# Side-chain swaps in an antibody Fv against a tail assembly chaperone

Target, a tail assembly chaperone from Pseudomonadota: MFKLDFSDTYPWPVEVALIDDKGKTKKTRFVAVFRRLNRHEVESLLDETKSGEIDDAEFCRRVVEDWKEVIDADGNPLQFSPQNLDAVIEIVPVAGCIVRSWFDSIAEGARKN

Starting Fv, with each chain numbered sequentially: VH: QVQLVQSGAEVKKPGSSVKVSCKSSGGPIDAYQVSWVRQAPGQGLDWMGGILPIFDYIAYAQKFQGRVTISADIFSNTAYMELNSLTSEDTAVYFCARDSDTPGTMALAVWGQGTTVTVSS VL: QSALTQPPAVSGTPGQRVTISCSGSDSKIADYEVNWYQQFPGTAPKLLIYSDDERPSVVPDRFSGSKSGTSASLAISGLQSEDEAEYYCAAAQFLRRLYVFGGGTQLTVL

Predicted structure:
């Protein structure tokens, strides 16, 4: 049976490889909370990317509603806000990692069905 | 194993159109991008466009915009490419290829056998 | 016209290490993932390298890829006569779902 009471968002892991303060690559991850877009919204978003109207950063702003497991330099939880999202996606290669993870989340649902 | 099987060779007259099919077996195409790539005799690979079937999202290379139509039928697990207003310069082998199933990856991992289209008067 | 430039031909002898370059000056190419494909005459291309430097498990480890700036490289160590083929780089733009192929490089094993 198909249940129609899904929440407007869903959590999805994002893995990022960053260079640590010792010059070594360190894999880290956080949980993005993505907007649950309907088919028409996805098509519209992808059309904007095709035209070049939006880049990875703007894509992230469109699909990310919240996050979990993001910490600041002092190790304290970093609250989600548009300003904090902008700061995080400026870190190379974070925006691209979010976009790839979003596509994985959409494809994962289709594969399982 | 995922396999892509394309329709057979075609001989066409200038001004006509051709529609090539690409049927997947051993795995679905609905969640994966299927691309069309052509290769004229003695020439390199030329990406024409691709489709993400579950979104009906289609991207075309600028060179082919307006002459090519790419589509998919998820029920028959088949992708299609139609090229209109053919000229002798469209004589080529046309390949379909599906993206890898590796998460976060864009790479043409599975290729069809190719379909030879010959355009001659 | 390709946005990616490859040398049209490269040659080597068995056992040698050869490299095939793939370059673009476009800042967008620096943001792309680079793939490498091998093609024998009369056959479909075969994926060798994806995501700049990743190798499918069926591909021998003497094939390797790298990317630095707007340039990418395919290296083939321990060159064998069976490596004689045409090699293509391709740039994959993940967000727009676009591919662009390089012009191809014919590798001859002498």
């Amino acid at each position: 049976m198909f249940k129609l009471d899904f929440s407007d968002t869903y959590p999805w892991p994002v893995e990022v490889a960053l260079i640590d303060d010792k010059g070594k690559t360190k894999k880290t991850r956080f949980v993005a909370v993505f907007r649950r877009l309907n088919r028409h919204e996805v098509e519209s978003l992808l059309d904007e990317t095709k035209s070049g109207e939006i880049d990875d950063a703007e894509f992230c702003r469109r699909v990310v509603e919240d996050w979990k497991e993001v910490i600041d330099a002092d190790g304290n939880p970093l609250q989600f806000s548009p300003q904090n999202l902008d700061a995080v996606i400026e870190i190379v290669p974070v925006a691209g990692c979010i976009v790839r993870s979003w596509f994985d989340s959409i494809a994962e649902g289709a594969r399982k069905n | 194993q995922v396999q892509l099987v394309q329709s057979g060779a075609e001989v066409k007259k200038p001004g006509s159109s051709v529609k090539v099919s690409c049927k997947s077996s051993g795995g679905p195409i609905d969640a994966y991008q299927v691309s069309w790539v052509r290769q004229a005799p003695g020439q390199g690979l030329d990406w024409m466009g691709g489709i993400l079937p579950i979104f009906d999202y289609i991207a075309y290379a600028q060179k082919f915009q307006g002459r090519v139509t790419i589509s998919a039928d998820i029920f028959s697990n088949t992708a299609y490419m139609e090229l209109n207003s053919l000229t002798s310069e469209d004589t080529a082998v046309y390949f379909c290829a599906r993206d890898s199933d590796t998460p976060g990856t864009m790479a043409l991992a599975v290729w069809g056998q190719g379909t030879t289209v010959t355009v001659s008067s | 016209q390709s946005a990616l430039t490859q040398p049209p031909a490269v040659s080597g002898t068995p056992g040698q290490r050869v490299t095939i370059s793939c370059s673009g000056s476009d800042s967008k190419i620096a943001d792309y993932e680079v793939n490498w494909y091998q093609q024998f005459p009369g056959t479909a291309p075969k994926l060798l390298i994806y995501s700049d430097d990743e190798r499918p498990s069926v591909v021998p480890d003497r094939f390797s890829g790298s990317k630095s700036g707007t340039s990418a490289s395919l290296a083939i160590s321990g060159l064998q006569s069976e490596d004689e083929a045409e090699y293509y780089c391709a740039a994959a733009q993940f967000l727009r779902r676009l591919y662009v192929f390089g012009g191809g490089t014919q590798l001859t094993v002498l």

The site is largely helical. Heavy Phe55 and Tyr57 lie against the target helix bearing Val42, Leu46 and Lys50, while light Glu33 and Phe94 meet the helix bearing Arg100 and Phe103. All structures and outcomes here are computed predictions, unverified by experiment.

## 1. Heavy F55W

Heavy Phe55, in CDR-H2, rests on target Val42, Leu46 and Ile106. The variant is a better predicted binder than the starting design and becomes the current lead. Tryptophan keeps those contacts and reaches target Arg39, probably because its larger ring covers more of this hydrophobic patch.

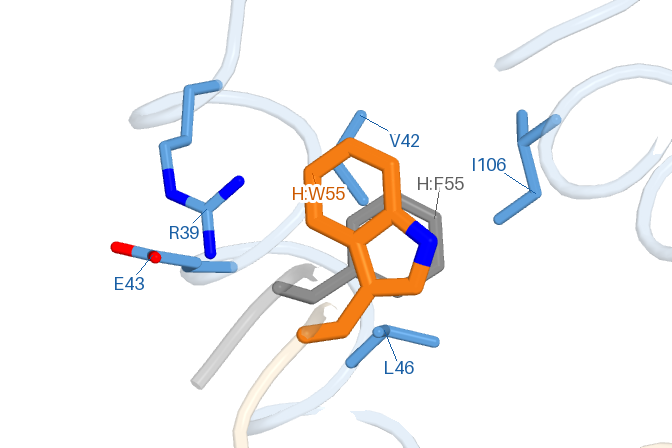
Heavy F55W beside target Arg39, Val42, Glu43, Leu46 and Ile106, with the old side chain gray, the new one orange and target residues blue. Throughout, dashed lines are the polar contacts of just the one model drawn; the description keeps to bonds found in a majority of the models.

## 2. Heavy Y32F + light F94A

Heavy Tyr32 lies against target Arg111, and light Phe94 against target Arg100. Together the swaps give a far better predicted binder, and both are kept. Phe32 only grazes Arg111, while Ala94 nestles against target Gly96, Val99 and Arg100. Heavy Leu52 and Met106 gain contact with target Phe103 and Arg100, respectively. Removing the light-chain ring may let the helix sit closer, but neither swap is tested alone.

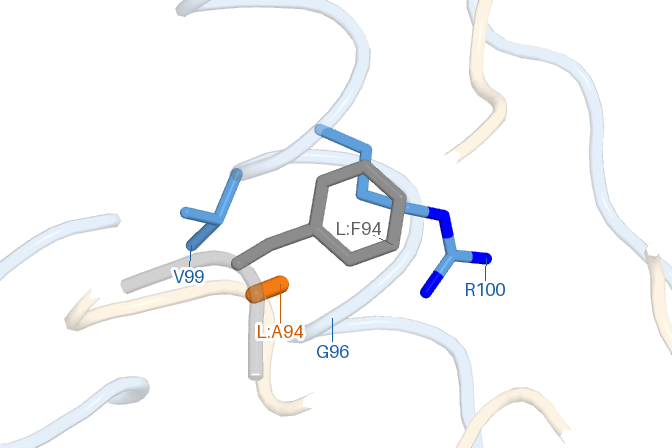
Light F94A with target Gly96, Val99 and Arg100.

## 3. Heavy M106W

Heavy Met106, in CDR-H3, touches target Arg100. The swap yields a poorer predicted binder and is dropped. Tryptophan adds contact with target Phe103, but hydrogen bonds disappear between heavy Trp55 and the target Ile106 backbone, and between the heavy Ile58 backbone and target Lys50. The bulky ring may shift CDR-H2 out of place.

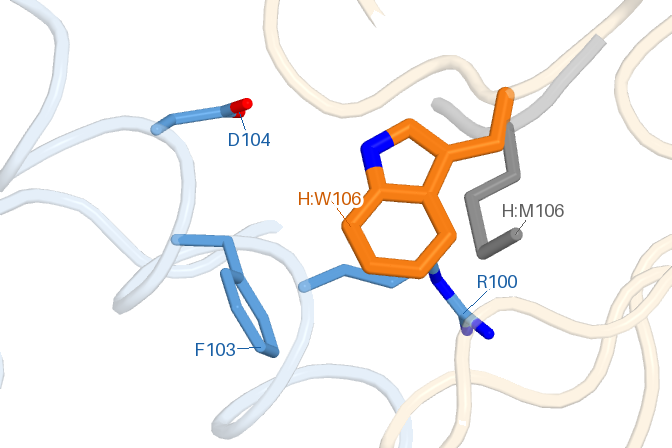
Heavy M106W with target Arg100, Phe103 and Asp104.

## 4. Heavy L52G

Heavy Leu52 leans on target Phe103. With glycine there, the Fv is a poorer predicted binder, so leucine stays. Glycine makes no lasting contact, and heavy Trp55 loses both its packing on target Leu46 and its hydrogen bond to Ile106. Leucine likely covers Phe103 while also steadying its own loop.

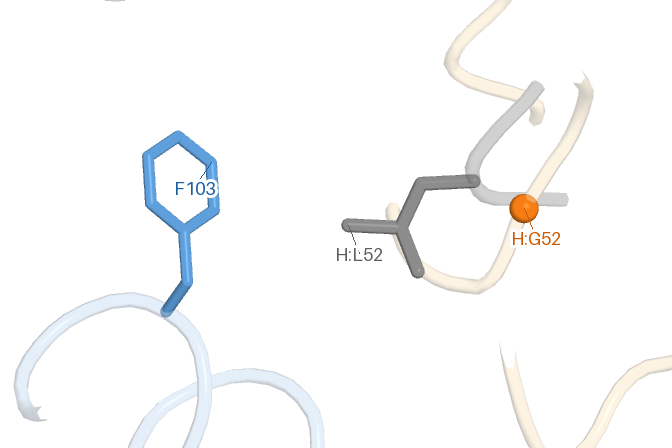
Heavy L52G with target Phe103.

## 5. Heavy G104F

Heavy Gly104, in CDR-H3, hydrogen-bonds through its backbone to target Arg100 and Asp104. This variant is a better predicted binder and takes over as the current lead. The bonds survive, and the ring settles onto target strand residues Pro13, Val14, Glu15 and Arg29. That added surface apparently outweighs some lost packing around target Gly96 and Arg100.

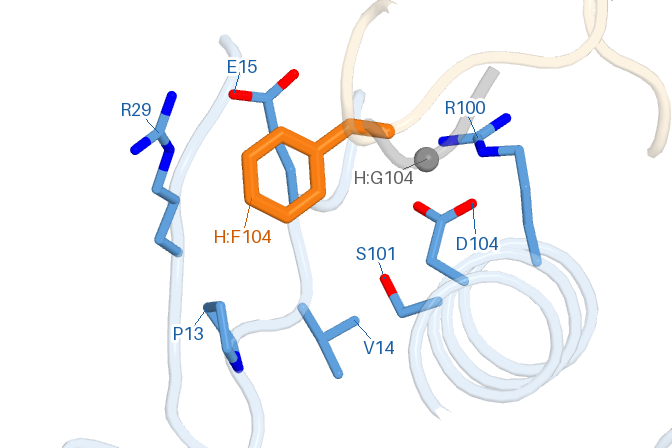
Heavy G104F with target Pro13, Val14, Glu15, Arg29, Arg100, Ser101 and Asp104.

## 6. Light D31Y + R97F

Light Asp31 brushes target Val92 and Pro93, and light Arg97 lies on target Phe103. The result is a far poorer predicted binder, and both swaps are discarded. Tyr31 meets target Ile19 and Val92, and Phe97 remains on Phe103. However, heavy Phe104 loses its backbone bond to target Arg100, and light Ala94 leaves target Val99. The new rings may disturb the Fv's seating, though their effects cannot be separated.

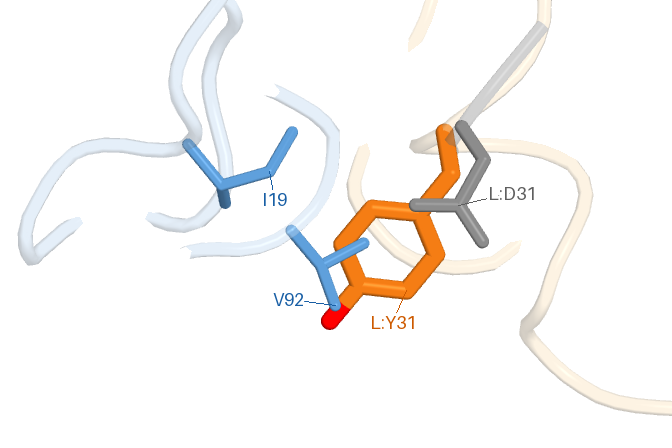
Light D31Y with target Ile19 and Val92, the old binder overlaid on the new pose.

## 7. Heavy P28T + Y57F

Heavy Pro28 has no regular target contact, while heavy Tyr57 rests on target Leu46 and Lys50. The variant is a comparable predicted binder, so the current lead stands. Thr28 also stays clear of the target, and Phe57 keeps tyrosine's contacts, suggesting that the ring supplies them.

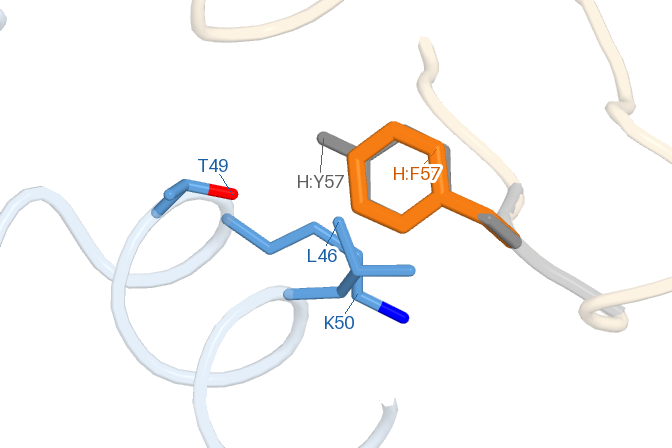
Heavy Y57F with target Leu46, Thr49 and Lys50.

## 8. Heavy Y57F + light D31A

Heavy Tyr57, on target Leu46 and Lys50, now changes alongside light Asp31, which skims target Val92 and Pro93. Predicted binding is about the same, and neither swap is kept. Phe57 holds only Leu46, Ala31 remains peripheral, and light Leu95 slips off target Val99, all at little apparent cost.

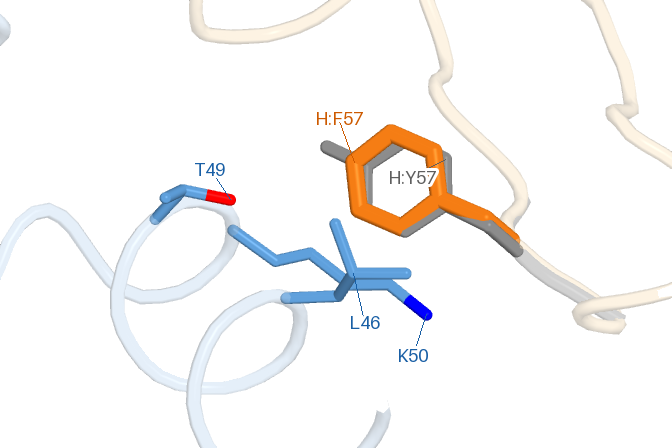
Heavy Y57F, from the variant with light D31A, beside target Leu46, Thr49 and Lys50.

## 9. Heavy Y57F

Here the only change removes the hydroxyl from heavy Tyr57, over target Leu46 and Lys50. This is an equivalent predicted binder, and tyrosine stays. Phe57 keeps Leu46 but lets go of Lys50, so neither the hydroxyl nor that contact seems essential.

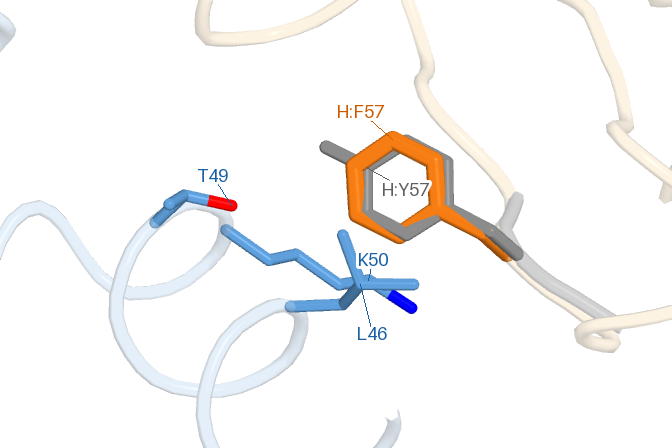
Heavy Y57F alone, with target Leu46, Thr49 and Lys50.

## 10. Light E33I

Light Glu33, in CDR-L1, forms a salt bridge with target Arg100. Isoleucine makes a poorer predicted binder and is not adopted. It touches the arginine but cannot balance its charge, which probably explains the decline. Light Glu54 also ends up near the like-charged target Glu15, and heavy Ala31 loses contacts with target Ala110 and Arg111.

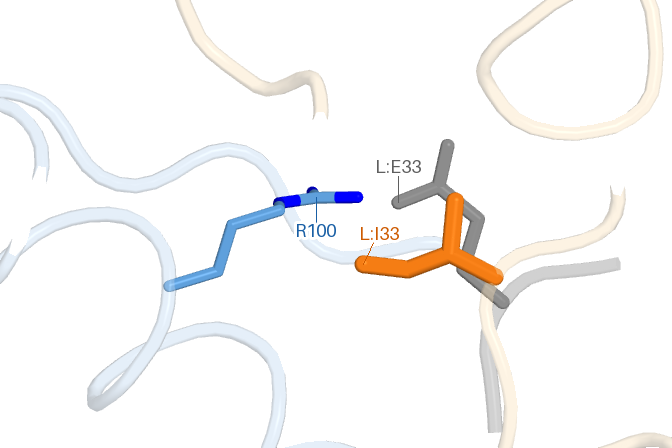
Light E33I with target Arg100.

## 11. Heavy F32W + light A30V

In the current lead, heavy Phe32 lies against target Arg111, and light Ala30 just reaches target Val92 and Pro93. The variant is a similar predicted binder and is set aside. Both larger side chains reproduce the old contacts, and a new bond from the light Lys67 backbone to target Thr25 brings no evident benefit.

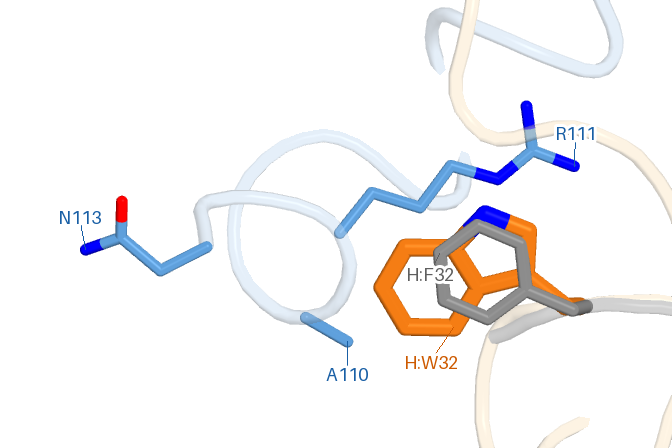
Heavy F32W with target Ala110, Arg111 and Asn113.

## 12. Heavy L52I + light D31Q

Heavy Leu52 contacts target Phe103, and light Asp31 sits at the edge of target Val92 and Pro93. The pair leaves predicted binding roughly level, and the current lead is retained. Ile52 still covers Phe103, suggesting that either aliphatic shape serves, and Gln31 stays marginal. Heavy Ala31 loses its bond to target Arg111, and light Leu95 its contact with target Val99.

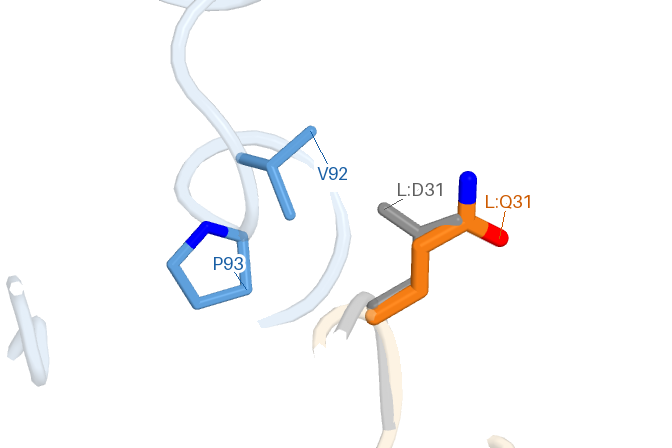
Light D31Q with target Val92 and Pro93.

## 13. Light D31A

Light Asp31, in faint contact with target Val92 and Pro93, is swapped alone. The variant is neither a better nor a poorer predicted binder, so aspartate stays. Alanine touches the same loop just as lightly, implying that the carboxylate contributes little.

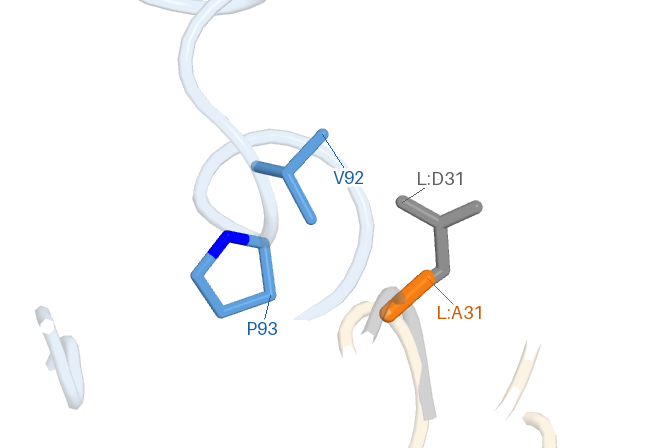
Light D31A with target Val92 and Pro93.

## 14. Light R96E

Light Arg96, in CDR-L3, grazes target Thr49 and Lys50. Reversing its charge gives a poorer predicted binder, and arginine stays. Glutamate makes no lasting contact, but so small a loss hardly explains the result. Repulsion from target Asp55 and Asp56, which touch neighboring light Leu95, is one possibility.

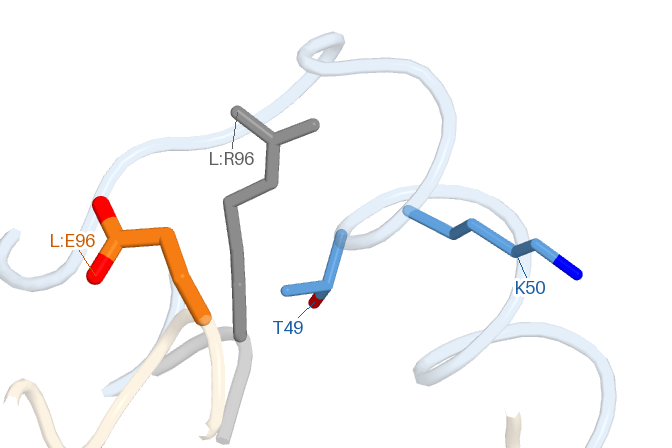
Light R96E with target Thr49 and Lys50.

## The resulting design

The best design is variant 5, carrying heavy Y32F + F55W + G104F and light F94A. It is a far better predicted binder than the starting Fv, with a confidently modelled interface.

Final sequence: VH: QVQLVQSGAEVKKPGSSVKVSCKSSGGPIDAFQVSWVRQAPGQGLDWMGGILPIWDYIAYAQKFQGRVTISADIFSNTAYMELNSLTSEDTAVYFCARDSDTPFTMALAVWGQGTTVTVSS VL: QSALTQPPAVSGTPGQRVTISCSGSDSKIADYEVNWYQQFPGTAPKLLIYSDDERPSVVPDRFSGSKSGTSASLAISGLQSEDEAEYYCAAAQALRRLYVFGGGTQLTVL

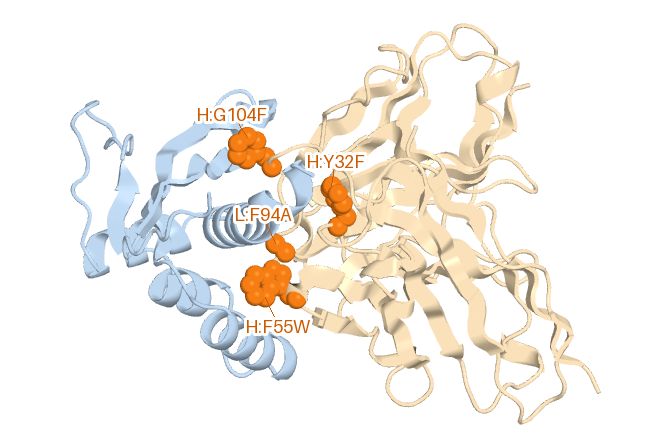
The whole final complex, with the target pale blue, the binder pale orange and side chains that differ from the start as orange spheres.

## What this target wants

The predictions favor tryptophan at heavy 55, against target Arg39, Val42 and Ile106, and phenylalanine at heavy 104, covering the target's strands while its backbone bonds to Arg100 and Asp104. They also favor an aliphatic side chain at heavy 52 for target Phe103 and an acid at light 33 for target Arg100. Alanine at light 94 with phenylalanine at heavy 32 is favored as a pair.

Light Leu95, on target Thr49, Asp55, Asp56 and Phe59, and light Asp53 and Glu54, salt-bridged to target Lys27, also carry the modelled interface but are never varied. Heavy 57 accepts tyrosine or phenylalanine, and light 31 accepts alanine.

The predictions disfavor glycine at heavy 52, tryptophan at heavy 106, isoleucine at light 33, glutamate at light 96, and aromatic rings at light 31 and 97 together. Extra bulk appears to help where it reaches new target surface while preserving existing hydrogen bonds.